Target, a thioesterase from Hyphomicrobiales: MAVEARRLEPVDGVFGIAAASRVLIETLPSWMQELGLLVEAVEAGRPASAPPDWQPGAIVRLPFSVRLARGGIVCSQALMAAADTAMALACAAVWNGQRPTSAVDQTIHFLRPANVDILADARIVRIGRNTVFGRVSLSSAVDGREIGMVSTAYAIL

Starting minibinder: MSTDEKLVIQLLRQIKEGGEKYPELIIKQIKAFLKEGIKISKKILKKMIKEAENIPEVLEVLEKILQ

Modelled complex:
């Protein structure tokens, strides 16, 4: 079904948590909306307390659910979906809006199983002329242990 | 249903399902929605208050909005 042309800029101002949440509602298919992804933070600009290696990004929470679990452990598909979504929001934060992109490469390394909420912390590593390179850290929302690490590349269309 | 109406309904669900687990995040989302101009109807706000009755920090924020 044809969809209205997407704005490349946020509706009504600064790209924050509500604007990011609107992006999720407007762009995710219904099955991904059922993941219950929550926008934890949007960091388009450097915070005053940011460490020297800070990068712009967005943090998304994937709530634990038995329906997203295999043998009591969060399934890899949900982890990858959370990471990809967080990267889309990280890009939107940097661009103060959305631009069409196509995934070129997404590599995930699964480090530990998890049966808790997951934080997907997506960071923009580099924006070239036609490419975005990103990194997502997947961690336990309970104790901060790293669950997975993701490397991404997107073509800017 | 408008995007903002869907967001408000989703927030109500999040209070019910996660408010005890991450009340600070829920409060952060409520405040962000208000700051960014998302309207919460009195009907939905009362439902949020009911769901938050055992979560004092969330309840306090919601009751201030109702007043």
């Amino acid at each position: 079904m044809a969809v209205e042309a997407r704005r490349l800029e946020p509706v009504d101002g600064v790209f924050g948590i509500a604007a990011a949440s609107r992006v999720l509602i407007e762009t995710l298919p219904s099955w991904m909306q059922e993941l219950g992804l929550l926008v934890e933070a949007v960091e388009a600009g450097r915070p005053a307390s940011a460490p020297p290696d800070w990068q712009p990004g967005a943090i998304v929470r994937l709530p634990f659910s038995v329906r997203l679990a295999r043998g009591g452990i969060v399934c890899s598909q949900a982890l990858m979906a959370a990471a990809d979504t967080a990267m889309a929001l990280a890009c939107a934060a940097v661009w103060n809006g959305q631009r069409p992109t196509s995934a070129v490469d997404q590599t995930i390394h699964f480090l530990r199983p998890a049966n808790v909420d997951i934080l997907a912390d997506a960071r923009i590593v580099r924006i070239g002329r036609n490419t975005v390179f990103g990194r997502v850290s997947l961690s336990s929302a309970v104790d901060g242990r790293e669950i997975g690490m993701v490397s991404t590349a997107y073509a800017i269309l | 249903m408008s995007t903002d109406e869907k967001l408000v309904i989703q927030l109500l669900r999040q209070i019910k399902e996660g408010g005890e687990k991450y009340p600070e995040l829920i409060i952060k989302q409520i405040k962000a929605f208000l700051k960014e101009g998302i309207k919460i109807s009195k009907k939905i706000l009362k439902k949020m208050i009911k769901e938050a009755e055992n979560i004092p920090e969330v309840l306090e924020v919601l009751e201030k909005i109702l007043q």

The binder lays two helices across the target, meeting a helical stretch from Ile17 to Glu26 and a strand from Leu38 to Glu40. The structures and binding effects here, however plausible, are all computed rather than measured. Each variant edits the template, the best binder so far.

Q: Binder lysine 21, in a loop, forms a salt bridge with target Asp117. Predict the consequence of lysine 21 to tyrosine.

A: Probably weaker engagement. Tyr21 finds no steady contact. The cost could lie in the lost charge pair or the bulky ring.

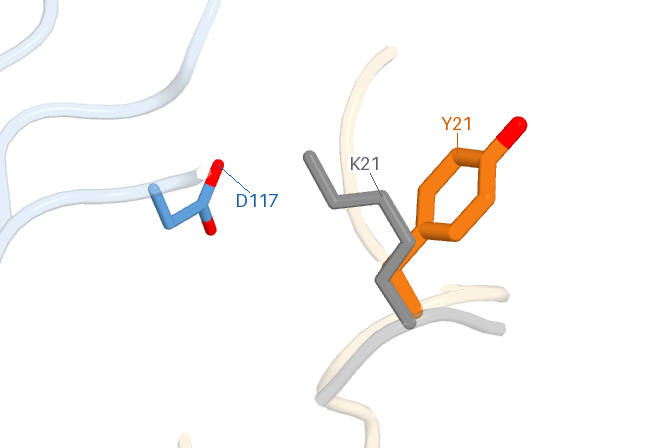
Lysine 21 to tyrosine near target Asp117, with the old side chain gray, the new one orange and target residues blue. These views use one predicted model apiece and draw its polar contacts as dashes; the description keeps to bonds found in a majority of the models.

Q: Binder threonine 3, in the first helix, touches target Arg22, Ile25 and Glu26. Would threonine 3 to asparagine change binding?

A: Yes, it is predicted to weaken. Asn3 keeps a hydrogen bond to Glu26 but leaves Arg22, perhaps for want of threonine's methyl group.

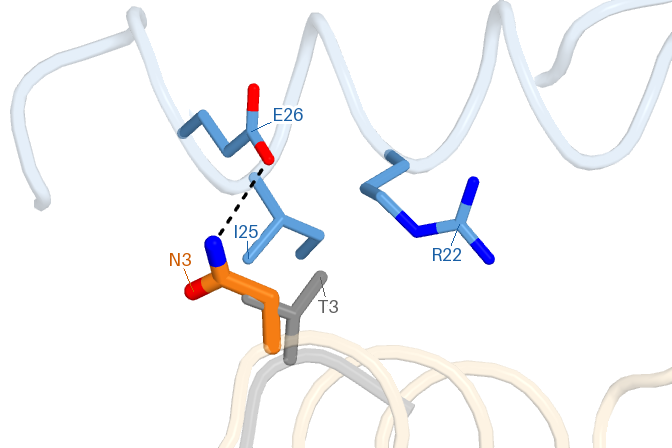
Threonine 3 to asparagine, with target Arg22, Ile25 and Glu26.

Q: Binder glutamine 29, in the second helix, hydrogen-bonds to the backbone of target Val39. Does glutamine 29 to histidine weaken or strengthen the association?

A: It greatly strengthens the modelled association, and this variant becomes the template. His29 keeps the bond and also nestles against target Ile17, Leu38 and Val39. Its ring likely suits a site that is both greasy and edged with polar backbone.

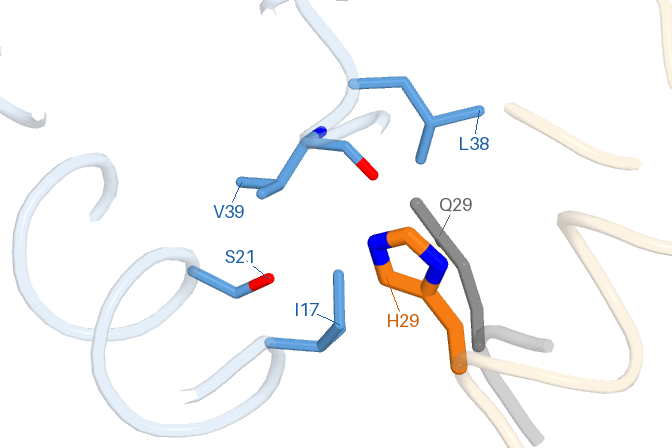
Glutamine 29 to histidine, with target Ile17, Ser21, Leu38 and Val39.

Q: In the binder's second helix, leucine 25 rests on target Leu38 and Glu40, and phenylalanine 33 on Ala18 and Ser21. Predict the consequence of leucine 25 to arginine with phenylalanine 33 to asparagine.

A: Probably far weaker engagement. No reliable bound arrangement emerges. Two hydrophobic contacts turn polar together, so neither edit can be singled out.

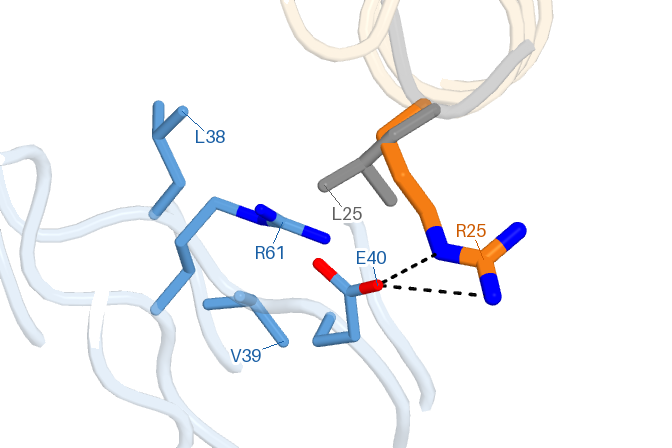
Leucine 25 to arginine, with target Leu38, Val39, Glu40 and Arg61.

Q: Would leucine 25 to glutamine alone, at that same contact with target Leu38 and Glu40, change binding?

A: Yes, predicted binding is much weaker. Gln25 hydrogen-bonds to Glu40 but leaves Leu38, suggesting that a polar bond cannot replace hydrophobic packing here.

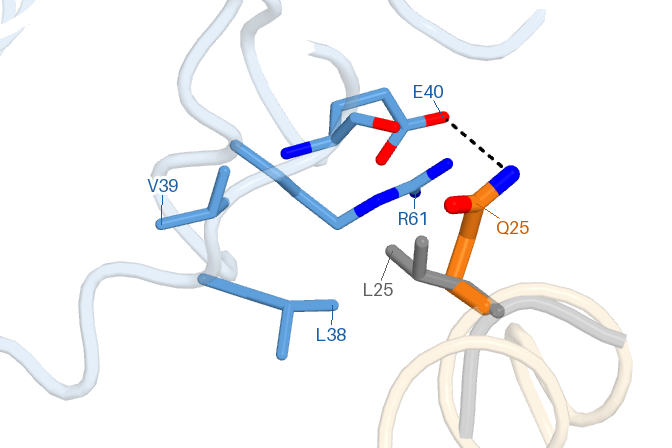
Leucine 25 to glutamine, with target Leu38, Val39, Glu40 and Arg61.

Q: Binder leucine 7 lies against target Ser21, Arg22 and Ile25, and histidine 29 against Ile17, Leu38 and Val39. Does leucine 7 to valine with histidine 29 to glutamine weaken or strengthen the association?

A: It sharply weakens the computed association. Val7 retains leucine's partners, while Gln29 keeps only the backbone bond. Given the earlier histidine result, losing the ring is the likelier cause.

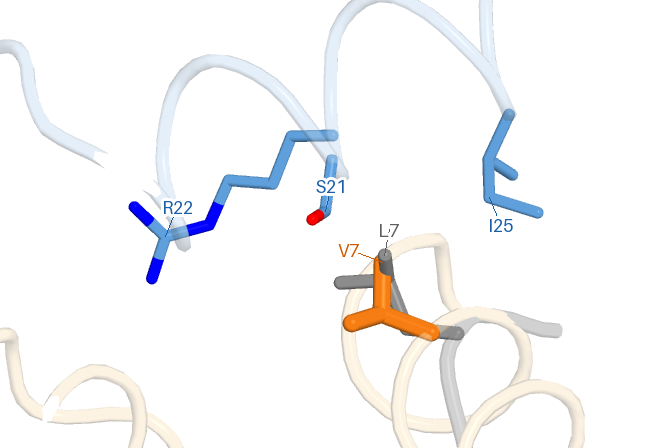
Leucine 7 to valine, with target Ser21, Arg22 and Ile25.

Q: Binder lysine 21 pairs with target Asp117, and histidine 29 bonds to Val39. Predict the consequence of lysine 21 to glutamate with histidine 29 to phenylalanine.

A: Probably far weaker engagement, with no dependable placement of the binder. Glutamate may repel Asp117, and phenylalanine's ring cannot form histidine's hydrogen bond. Either could matter.

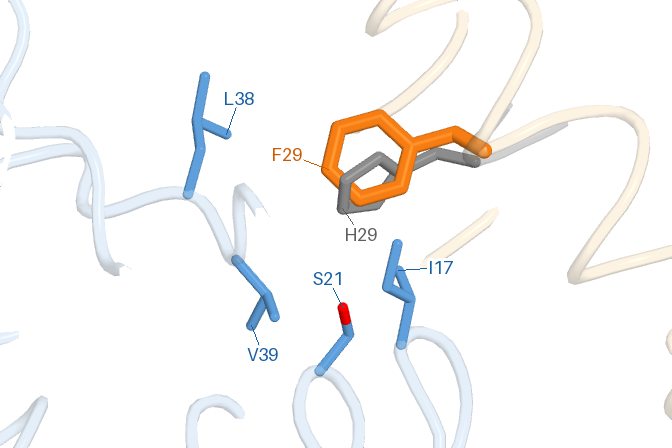
Histidine 29 to phenylalanine, with target Ile17, Ser21, Leu38 and Val39.

Q: Binder leucine 25 covers target Leu38 and Glu40, and lysine 28 leans on Ile17. Would leucine 25 to glutamate with lysine 28 to alanine change binding?

A: Yes, it is expected to be much weaker. Glu25 keeps both contacts but brings negative charge beside Glu40, while Ala28 scarcely reaches Ile17. Repulsion and lost packing may both contribute.

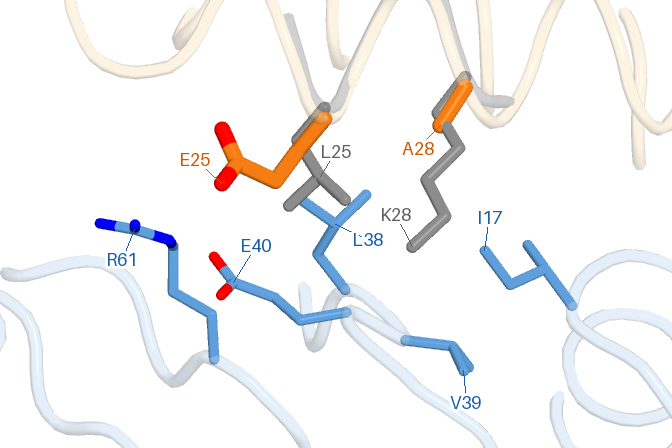
Leucine 25 to glutamate and lysine 28 to alanine, with target Ile17, Leu38 and Glu40.

Q: Binder aspartate 4 forms a salt bridge with target Arg22. Does aspartate 4 to asparagine weaken or strengthen the association?

A: It is predicted to do neither, and the template stays. Asn4 hydrogen-bonds to Arg22, so a neutral polar partner appears sufficient.

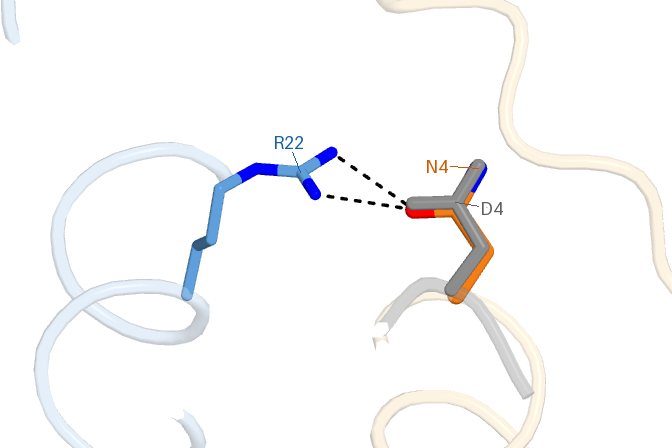
Aspartate 4 to asparagine, with target Arg22.

Q: Binder histidine 29 touches target Ile17, Leu38 and Val39. Predict the consequence of histidine 29 to isoleucine.

A: Probably weaker engagement. Ile29 touches only Leu38 and loses the backbone bond. Hydrophobicity alone seems not to be enough.

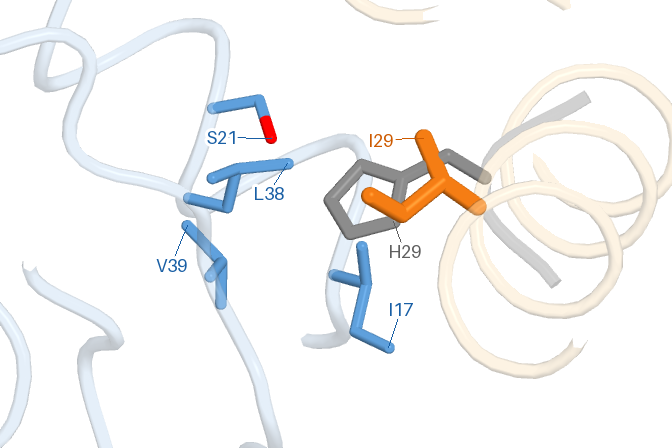
Histidine 29 to isoleucine, with target Ile17, Ser21, Leu38 and Val39.

Q: Binder leucine 7 meets target Ser21, Arg22 and Ile25, and lysine 21 pairs with Asp117. Would leucine 7 to valine with lysine 21 to asparagine change binding?

A: Yes, predicted binding is stronger, and both edits enter the template. Val7 keeps the same partners, while Asn21 only grazes target Arg61 and Asp117, so the salt bridge is dispensable here. Binder Thr3, Tyr22 and Ile38 gain packing. The binder may settle more snugly, but neither edit can be credited alone.

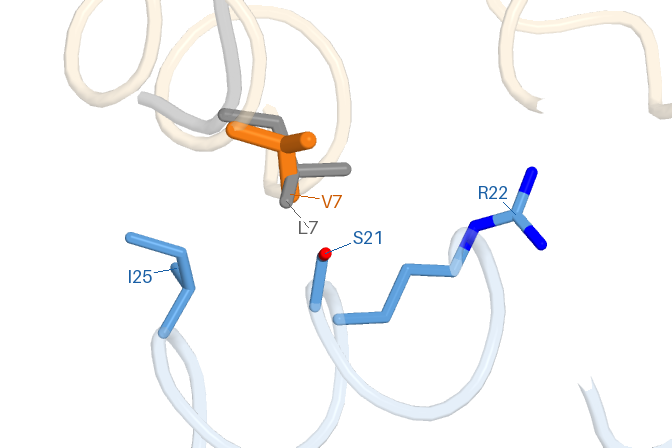
Leucine 7 to valine, with target Ser21, Arg22 and Ile25.

Q: Binder glutamine 10 bonds to the backbone of target Gln33, and phenylalanine 33 sits on Ala18 and Ser21. Does glutamine 10 to lysine with phenylalanine 33 to tyrosine weaken or strengthen the association?

A: Neither, as modelled, so the template stays. Lys10 touches target Ile25 and bonds to the Leu37 backbone, and Tyr33 adds a bond to Ser21. Binder Gln14 loses its own bond to Leu37, so gains and losses may cancel.

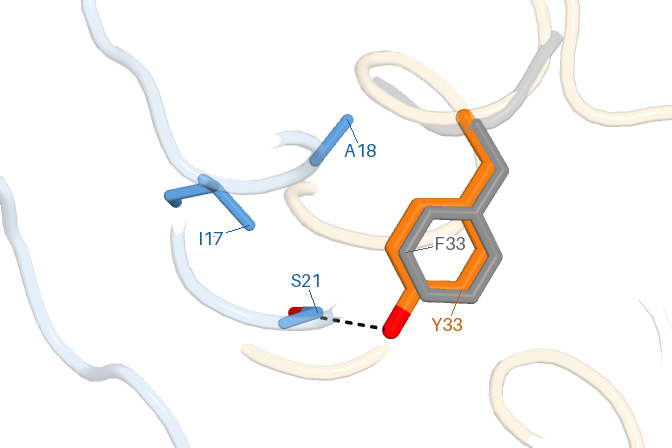
Phenylalanine 33 to tyrosine, with target Ile17, Ala18 and Ser21.

Q: Binder glutamine 10 bonds to target Gln33, and isoleucine 38, in a loop, touches Arg22. Predict the consequence of glutamine 10 to lysine with isoleucine 38 to leucine.

A: Probably weaker engagement. Lys10 again takes over Gln14's bond to target Leu37, and Leu38 of the binder has no lasting contact. Its departure from Arg22 may matter, though neither edit is tested alone.

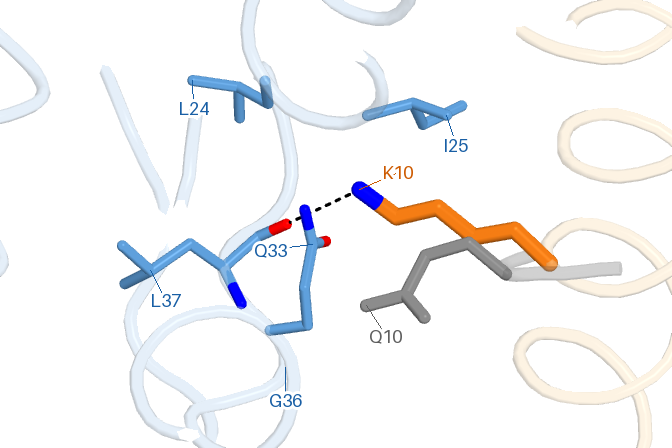
Glutamine 10 to lysine, with target Ile25, Gln33 and Leu37.

Q: Binder phenylalanine 33 covers target Ala18 and Ser21. Would phenylalanine 33 to leucine change binding?

A: No, predicted binding is essentially unchanged, and the template stays. Leu33 touches only Ala18, suggesting that the ring is optional.

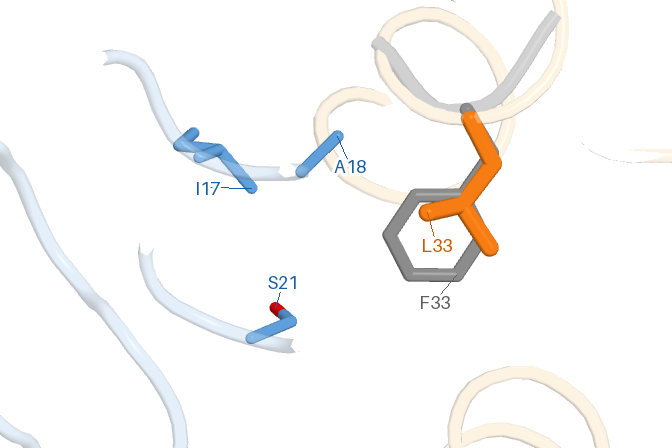
Phenylalanine 33 to leucine, with target Ile17, Ala18 and Ser21.

Q: Binder leucine 25 lies on target Leu38 and Glu40. Does leucine 25 to asparagine weaken or strengthen the association?

A: It greatly weakens the predicted association. Asn25 keeps both contacts and adds hydrogen bonds to Glu40 and the Val39 backbone, so contacts alone do not explain this. Stripping water from a polar group may cost more than those bonds repay.

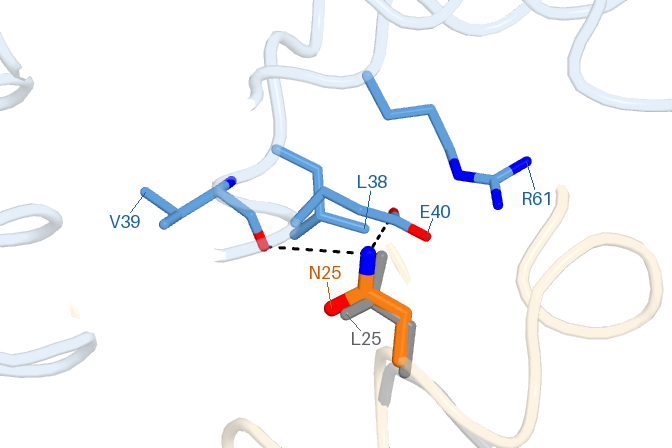
Leucine 25 to asparagine, with target Leu38, Val39, Glu40 and Arg61.

Q: Binder glutamate 53, in a loop, has no steady target contact. Predict the consequence of glutamate 53 to lysine.

A: Probably no change in engagement, and the template stays. Lys53 also lies away from the target, presumably too far for its charge to matter.

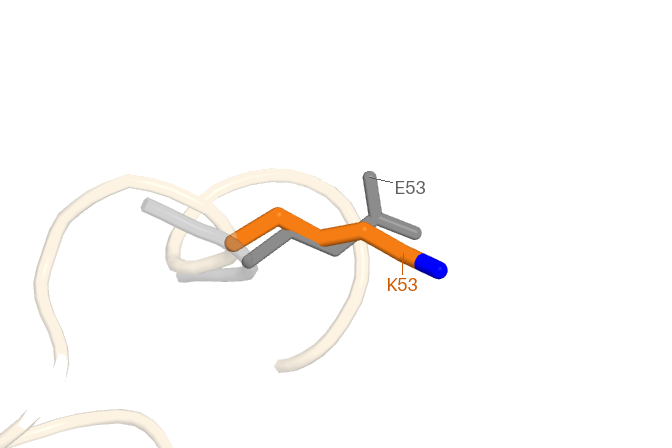
Glutamate 53 to lysine, with no target residue near enough to draw.

Q: Binder lysine 28 rests on target Ile17 and bonds to the Glu40 backbone. Would lysine 28 to tyrosine change binding?

A: Yes, computed binding is weaker. Tyr28 keeps Ile17 but loses the bond, which probably needs lysine's flexible reach.

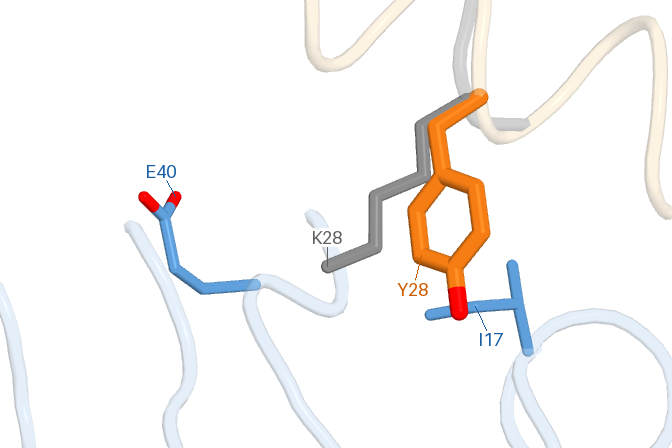
Lysine 28 to tyrosine, with target Ile17 and Glu40.

The best design carries Val7, Asn21 and His29, and is predicted to bind far more strongly than the start: MSTDEKVVIQLLRQIKEGGENYPELIIKHIKAFLKEGIKISKKILKKMIKEAENIPEVLEVLEKILQ

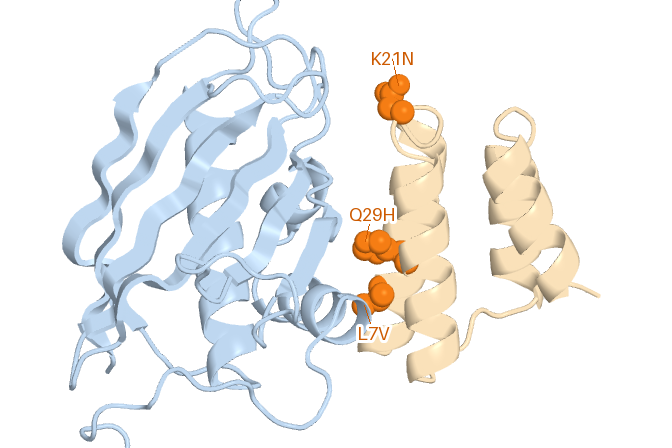
The final complex, with the target pale blue, the binder pale orange and changed side chains as orange spheres.

The predictions favor a binder anchored on the target's Leu38 to Glu40 strand. At binder position 29 they favor histidine, which combines packing with a bond to the Val39 backbone. At 25 they favor hydrophobic leucine, as every variant with a polar or charged replacement fares far worse. Lysine suits 28, where it bridges target Ile17 and Glu40.

Along the target's helix, they favor keeping the binder's branched Thr3 and Ile38 against Arg22, with Val7 supported only alongside Asn21. Binder position 4 accepts aspartate or asparagine, and 33 accepts phenylalanine or leucine. The predictions discourage tyrosine at 21 or 28, and giving up hydrophobic packing merely to add hydrogen bonds.